The binder covers a surface of ADP-ribose pyrophosphatase from Cyanophyceae that takes in the enzyme's N-terminal helix, nearby strands and loops, and a cluster of acidic side chains. The binder is a 72-residue minibinder with three helices.

Target sequence: MWRYAQVLIRLLLRRPLSAVTVIPVLSDGSLVLVKRQDTGQWSLPGGLIDWGETIEITASRELQEETGLRLIKIDRLVGVYSSPDRDPRMHSITISLVVKAEGHLLVGDRQEISQVQAFLPEHLPLGKLSHDHDRQLQDFFRGETIIS

Starting binder sequence: STEESIKILKEFLKEAEPAILKLVKEEGYLVKDLFRLLFNFAVYVFYGNGLLTYEQVKKIIKEAKDEFKAKN

Predicted starting complex, target first:
Amino acid sequence: MWRYAQVLIRLLLRRPLSAVTVIPVLSDGSLVLVKRQDTGQWSLPGGLIDWGETIEITASRELQEETGLRLIKIDRLVGVYSSPDRDPRMHSITISLVVKAEGHLLVGDRQEISQVQAFLPEHLPLGKLSHDHDRQLQDFFRGETIIS
Amino acid sequence: STEESIKILKEFLKEAEPAILKLVKEEGYLVKDLFRLLFNFAVYVFYGNGLLTYEQVKKIIKEAKDEFKAKN
Repeated sequence: MWRYAQVLIRLLLRRPLSAVTVIPVLSDGSLVLVKRQDTGQWSLPGGLIDWGETIEITASRELQEETGLRLIKIDRLVGVYSSPDRDPRMHSITISLVVKAEGHLLVGDRQEISQVQAFLPEHLPLGKLSHDHDRQLQDFFRGETIIS
Repeated sequence: STEESIKILKEFLKEAEPAILKLVKEEGYLVKDLFRLLFNFAVYVFYGNGLLTYEQVKKIIKEAKDEFKAKN
């Protein structure tokens, strides 16, 4: 019985999966990242889209769950990132959004996230983020909308 | 029946626990991602076939995730 559950989960992981990443910008211009408990790498907030959610709802939910912040406004689409090579564990189609956010930073799930931190742009840990999140931030700073 | 469908989904989630744990511990998957996969699947099967409501599926999956995290 559990062998079938394992096969099913792996089949689900092999399909392209819809996801959102969020670049949260605070009123002082700082950007908020989360630190993964397992790898120690900084990441953009985000996650997979639940059935029935719009992209805005997913962005707001993931932002609140991981950082404690409220999504105030989606400023713009940064891009859609779809290459299978972005993550060896799953093939995601990720919609990346820049949002205005506010509130108090809180680690939402210490089993999965060890730290939440705001960075001035010049202090971002570029070159060391999970997956392709460095590219997403760099594309944001260039002011371009990317389809890749 | 509704009660039978609830029981089937809960049993499946219990039986999936070892696979979830293995993927998390050995392959670095996030618990939240795996349970979202399972949520979307359960919506497709149970809600899409009229066996459970969307809110019933959501509640069952959330409770299973919370129990998993408390145990592991």

All structures and changes in binding described here are computed predictions, not measurements. Substitutions always refer to the binder. Each mutant is built on the best design so far, the incumbent, and its substitutions are kept only if it is predicted to do better.

How would binding to the target shift if the binder took on L34F and F41L? It would likely weaken greatly. Both sit in helix 2. F34 packs against target I9 and L13, which the leucine only grazes, but L41 nearly loses the phenylalanine's contact with target L8 and L12. Binder N40 also loses its hydrogen bond to the target's I49 backbone. Either substitution could be responsible.

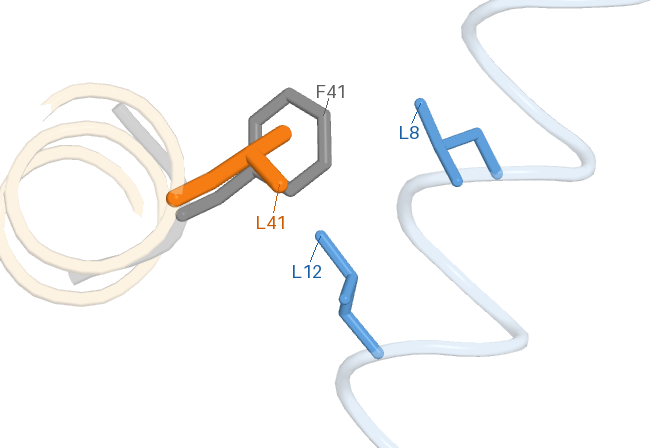
F41L beside target L8 and L12, with the old side chain gray, the new one orange and target residues blue. These views use one predicted model apiece and draw its polar contacts as dashes; some don't hold up in repeat predictions, and the text doesn't count them.

Should Y29W and V43Y go into the affinity-maturation round? No; they are predicted to undermine binding severely. Y29, in the loop before helix 2, lies against target L13, R89 and M90, while V43 in helix 2 rests on target W51. Both replacements are bulkier and might crowd these sites, but the mutant has no reliable modelled placement to confirm that.

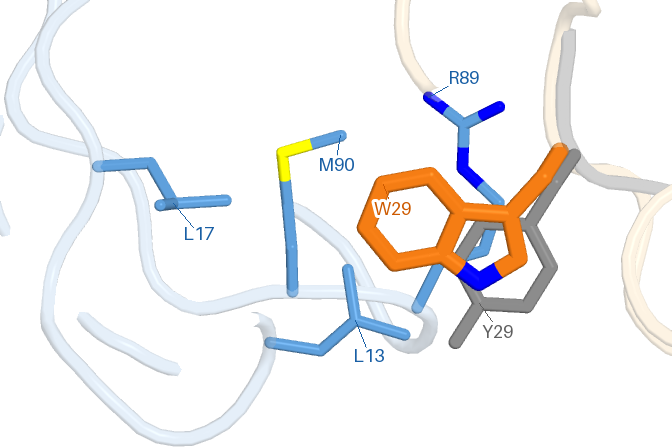
Y29W with target L13, L17, R89 and M90.

Does pairing L34F with Y47R improve binding, or is it a liability? It is a major predicted liability. F34 again fills in against target I9 and L13, and R47 in helix 2 keeps the tyrosine's contact with target W51. However, binder L37 comes off target L12, and binder Y54 loses its hydrogen bond to the W51 backbone. The larger side chain at 34 may disturb its neighbors, though it is not tested alone.

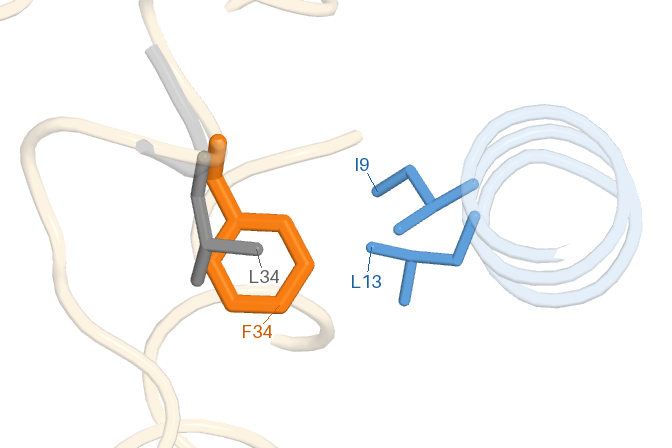
L34F with target I9 and L13.

Does predicted binding rise after L38E and Y54F? No, it falls. E38 in helix 2 still touches target I9, but brings a charge to a hydrophobic contact. F54 in helix 3 still packs on target W51, but lacks the hydroxyl that bonds to its backbone. Binder N40's bond to target I49 also disappears. Any of these could contribute.

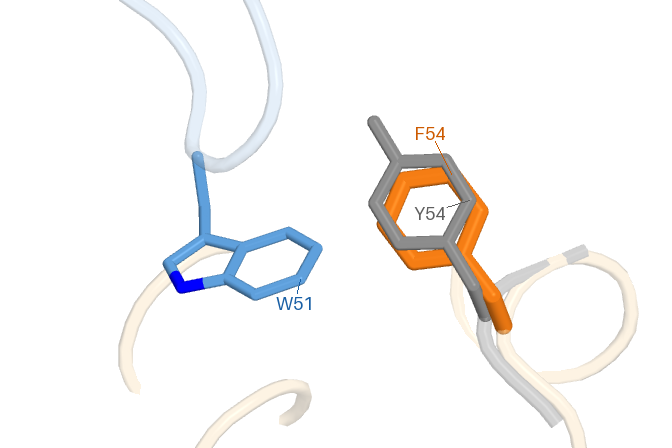
Y54F with target W51.

Is the K32M mutant expected to bind more tightly than the incumbent? No, far less tightly, and it finds no dependable pose. K32, early in helix 2, forms salt bridges with target E62 and E66 and hydrogen-bonds to the backbone of target G46. Methionine has a similar reach but no charged amino group, which suggests that the lysine anchors the binder in this acidic site.

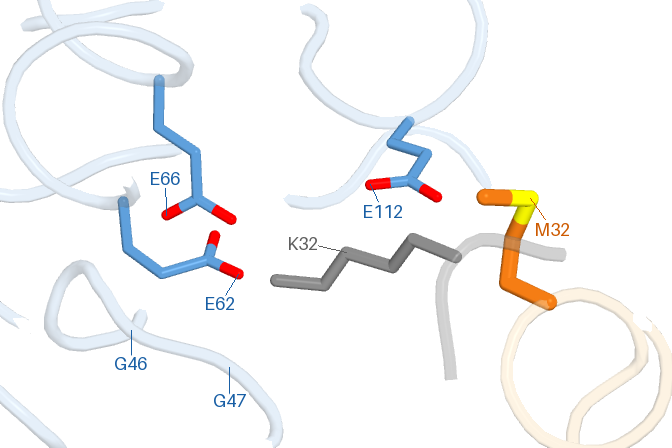
K32M with target G46, G47, E62, E66 and E112.

Is the mutant with F12P and R36Y a stronger binder? No, it is predicted to be much weaker, with no trustworthy placement. F12 packs against target A5 and L8, and proline would both remove that ring and probably distort helix 1. Tyrosine at 36, in helix 2, gives up the arginine's salt bridges to target D50, E62 and E65. The two effects cannot be separated.

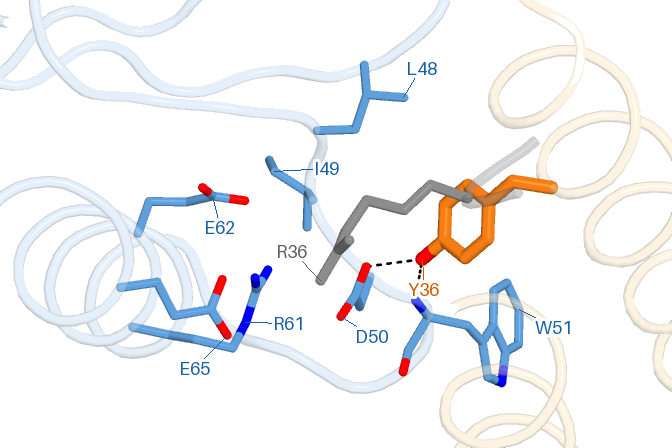
R36Y with target L48, D50, R61, E62 and E65.

What would E15W do to binding? It would likely weaken it. E15 in helix 1 lies against target M1 and W2, whereas the tryptophan settles on target Y4, A5 and L8. Binder K22 gains contact with target W2 and Q6, but binder F41 loses target L8. The new packing apparently does not make up for what it replaces.

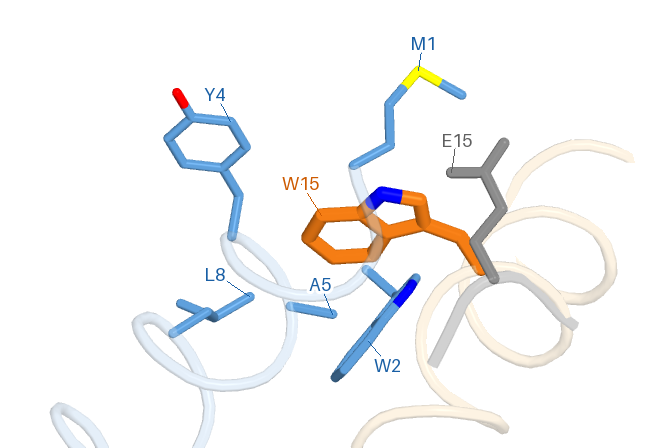
E15W with target M1, W2, Y4, A5 and L8.

Do Y29D and R36H belong in the affinity-maturation round? No; modelled binding suffers badly, and the binder's position becomes uncertain. Aspartate replaces the ring that covers target L13, R89 and M90 with a short, charged group. Histidine is shorter than arginine and mostly neutral, so it is unlikely to keep the salt bridges. This pair does not show which matters more.

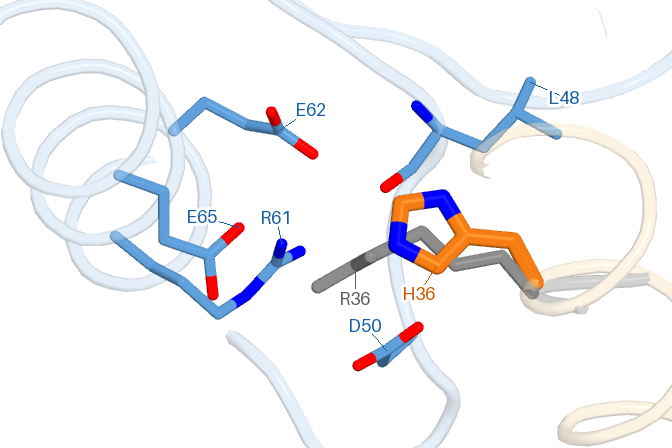
R36H, laid onto the earlier design's pose, with target L48, D50, R61, E62 and E65.

Are L30H and L34M an improvement or a liability? They are a severe predicted liability, leaving no reliable pose. Loop residue L30 only brushes target R36, D38 and E112, and L34 only brushes target I9 and L13. Such light contacts do not explain the result; the leucines may help shape the binder itself.

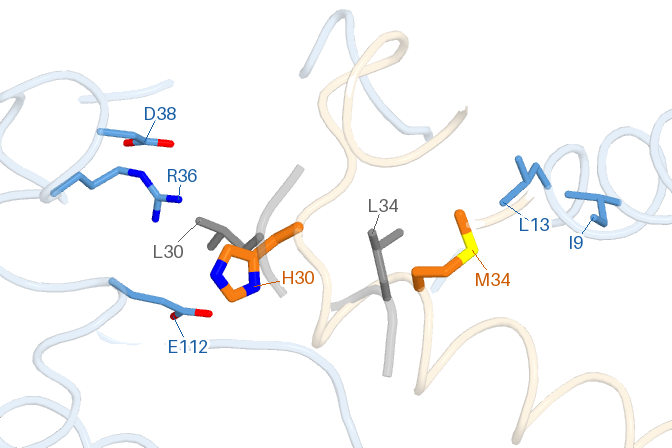
L30H and L34M with target I9, L13, R36, D38 and E112.

Does computed binding rise with A19Y and Y29F? Yes, it rises, and this mutant becomes the incumbent. A19 in helix 1 touches only target Q6, while Y19 spreads across target W2, Q6, I9 and R10 and hydrogen-bonds to R10. F29 keeps the packing on target L13, R89 and M90 without the tyrosine's bond to the R89 backbone. Binder L30 and V31 now pack on target E112, although binder Y54 loses its hydrogen bond. The broader contact at 19 is a plausible source of the gain, but the substitutions arrive together.

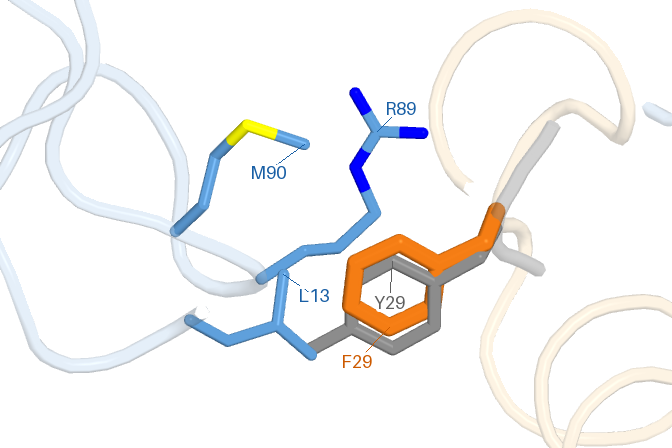
Y29F with target L13, R89 and M90.

Would the E55D mutant hold the target more tightly than the incumbent does? No, it is predicted to bind about as tightly, so E55 stays. Neither acid makes a lasting target contact from this position in helix 3, and the charge is unchanged.

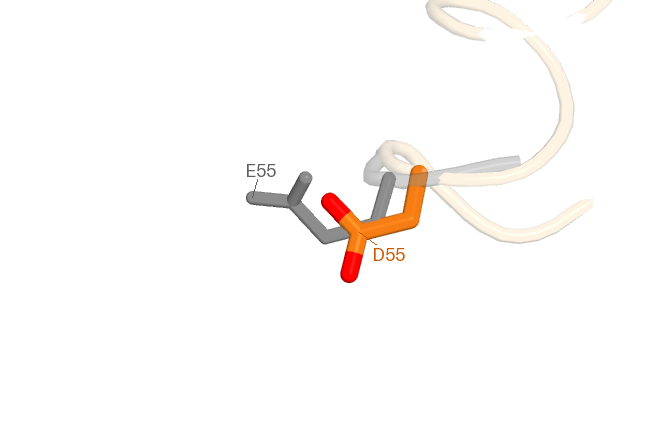
E55D, with no target residue close enough to be drawn.

Do L38F and Y54V make a stronger binder? No, they make a weaker one in the prediction. F38 still packs on target I9 and V54 on target W51, so the contacts offer no clear explanation. The ring may fit less well than leucine, or valine may cover less of the tryptophan than tyrosine does.

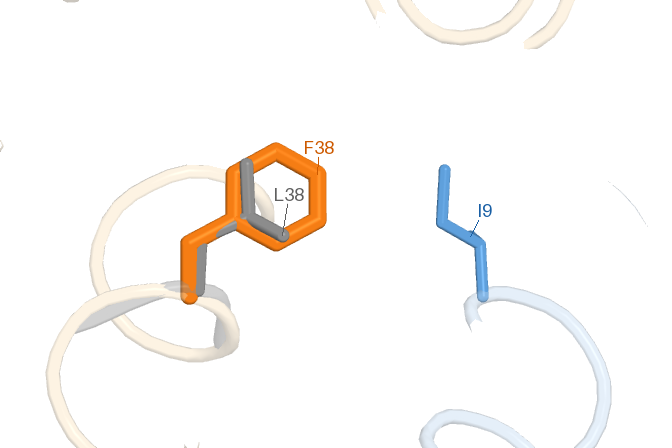
L38F with target I9.

How would binding shift with E15V? It would probably weaken. Valine touches target M1 and W2 just as glutamate does, so no lost contact accounts for this. Since both tryptophan and valine fare worse here, the glutamate's charge or polarity may suit the target's N-terminus.

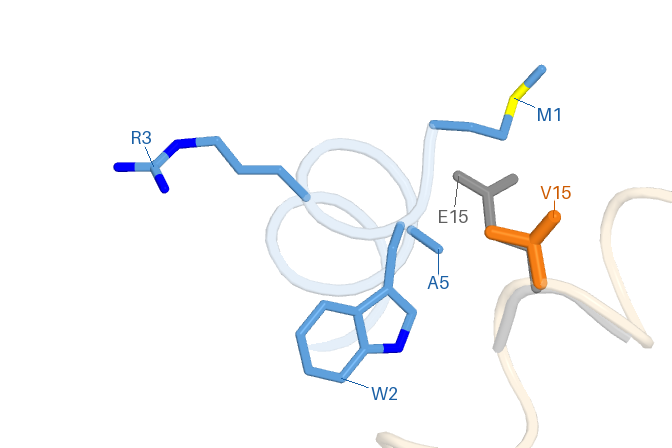
E15V with target M1, W2, R3 and A5.

Should Y19M be taken into affinity maturation? No; it is predicted to reduce binding. Methionine keeps contact with target Q6, I9 and R10, but loses the packing on target W2 and the hydrogen bond to R10. This single substitution suggests that the tyrosine's ring, hydroxyl or both add something a flexible hydrophobic chain cannot.

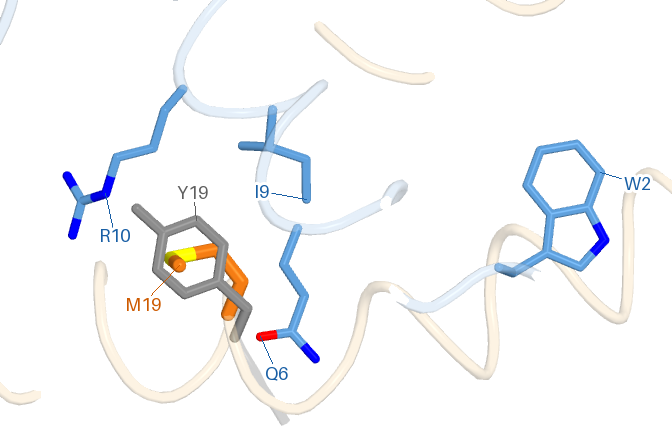
Y19M with target W2, Q6, I9 and R10.

Do L30M and N40E help binding, or hinder it? They are predicted to hinder it. M30 keeps the leucine's contacts with target R36 and E112. N40 in helix 2 hydrogen-bonds to the backbone of target I49 and W51, whereas E40 makes no stable contact and adds a negative charge near target D50. Binder F39 also loses D50, and binder L37 trades target L12 for L48. Position 40 is the likelier cause, though it is not isolated.

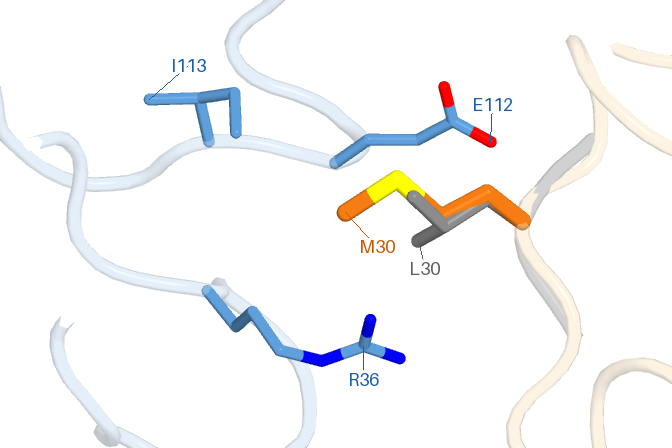
L30M with target R36, E112 and I113.

Does binding go up after L23S and R36Y? No, the prediction drops sharply and yields no convincing pose. L23 in helix 1 only skims target I9 and L13, but serine could weaken the binder's own hydrophobic packing. Tyrosine again puts a bulky ring beside target L48 and D50. As before, it has a partner substitution that may share the blame.

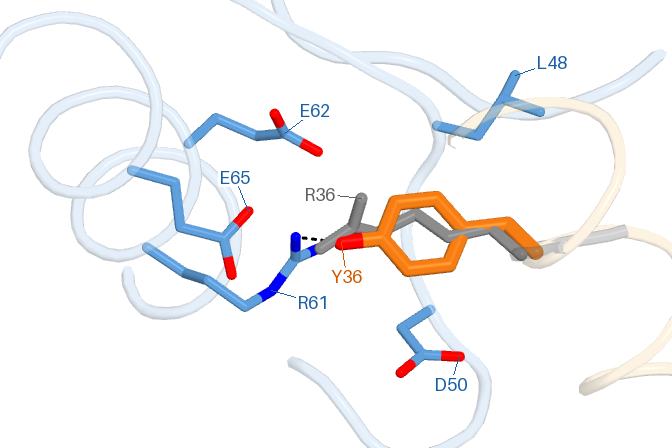
R36Y with target L48, D50, R61, E62 and E65.

Does the R36S mutant bind more tightly than the incumbent? Yes, it is predicted to, and it takes over as incumbent. The arginine forms salt bridges with target D50, E62 and E65, but also sits close to the like-charged target R61. Serine keeps the contact with target L48 and hydrogen-bonds to D50. Relief from repulsion or crowding may outweigh the lost salt bridges, so their loss is a poor explanation for the earlier tyrosine and histidine mutants.

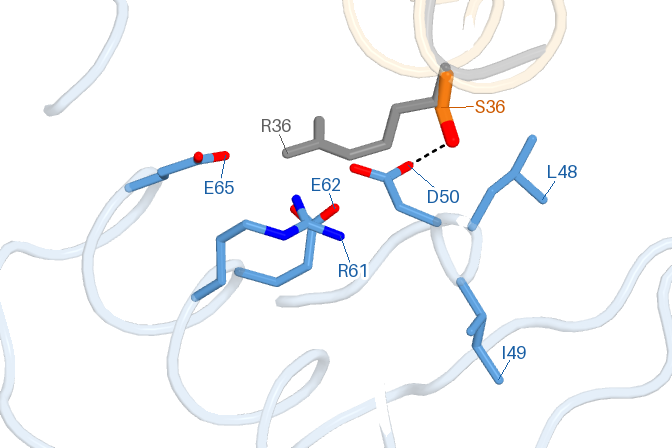
R36S with target L48, I49, D50, R61, E62 and E65.

Is the F29D mutant a stronger binder? No, it is predicted to be far weaker and cannot be placed reliably. Aspartate removes the ring that lies against target L13, R89 and M90 and puts a charge on a largely nonpolar contact. Made alone here, it suggests that aspartate at 29 could have been enough to spoil the earlier pairing with R36H.

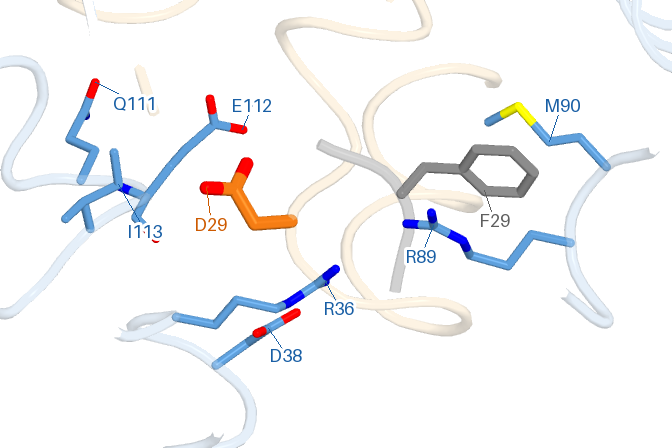
F29D, laid onto the earlier design's pose, with target R36, D38, R89, M90 and E112.

How would binding respond to N40I and V43M? It would likely weaken greatly, with no well-defined pose remaining. Isoleucine cannot make the asparagine's side-chain hydrogen bonds to the backbone of target I49 and W51, and methionine lengthens the side chain resting on W51. The result fits a need for asparagine at 40, without ruling out harm from V43M.

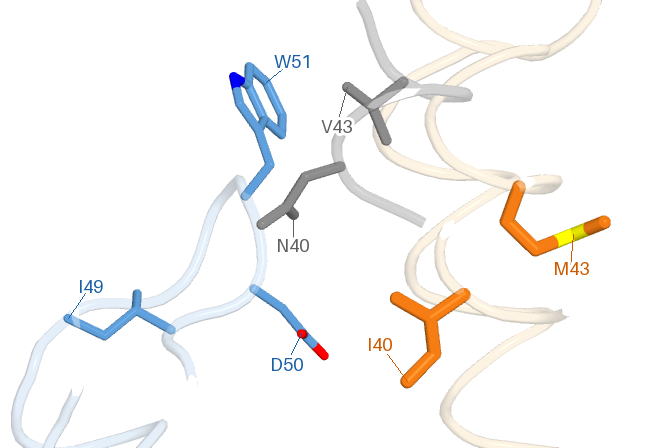
N40I and V43M, laid onto the earlier design's pose, with target I49, D50 and W51.

The best design overall carries A19Y, Y29F and R36S. It is predicted to bind far better than the start, with a confidently modelled interface.

Final binder sequence: STEESIKILKEFLKEAEPYILKLVKEEGFLVKDLFSLLFNFAVYVFYGNGLLTYEQVKKIIKEAKDEFKAKN

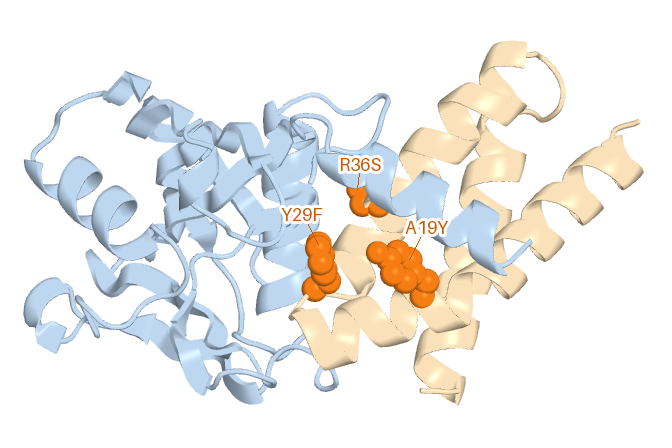
The whole final complex, with the target pale blue, the binder pale orange and side chains that differ from the start as orange spheres.

The predictions favor a binder that covers the target's N-terminal helix with hydrophobic side chains, here F12, L37, L38 and F41, and reaches target W2 and R10 with a tyrosine at 19. Position 29 suits a phenylalanine-sized ring against target L13, R89 and M90. Binder V43, Y47 and Y54 pack around target W51.

Among polar contacts, they favor lysine at 32 for target E62 and E66, a small hydrogen-bonding residue at 36 for target D50, and, less certainly, asparagine at 40 for the backbone of target I49 and W51. Binder K69 keeps a salt bridge to target D109, though it is untested.

The clearest things to avoid are removing the charge at 32, putting aspartate at 29, exchanging tyrosine for methionine at 19, and replacing glutamate with a hydrophobic residue at 15. Rings at 36, larger side chains at 43 and replacements for the leucines at 30, 34 and 38 also look unfavorable, but are seen only in pairs. On this surface, extra packing or salt bridges do not by themselves bring better predicted binding.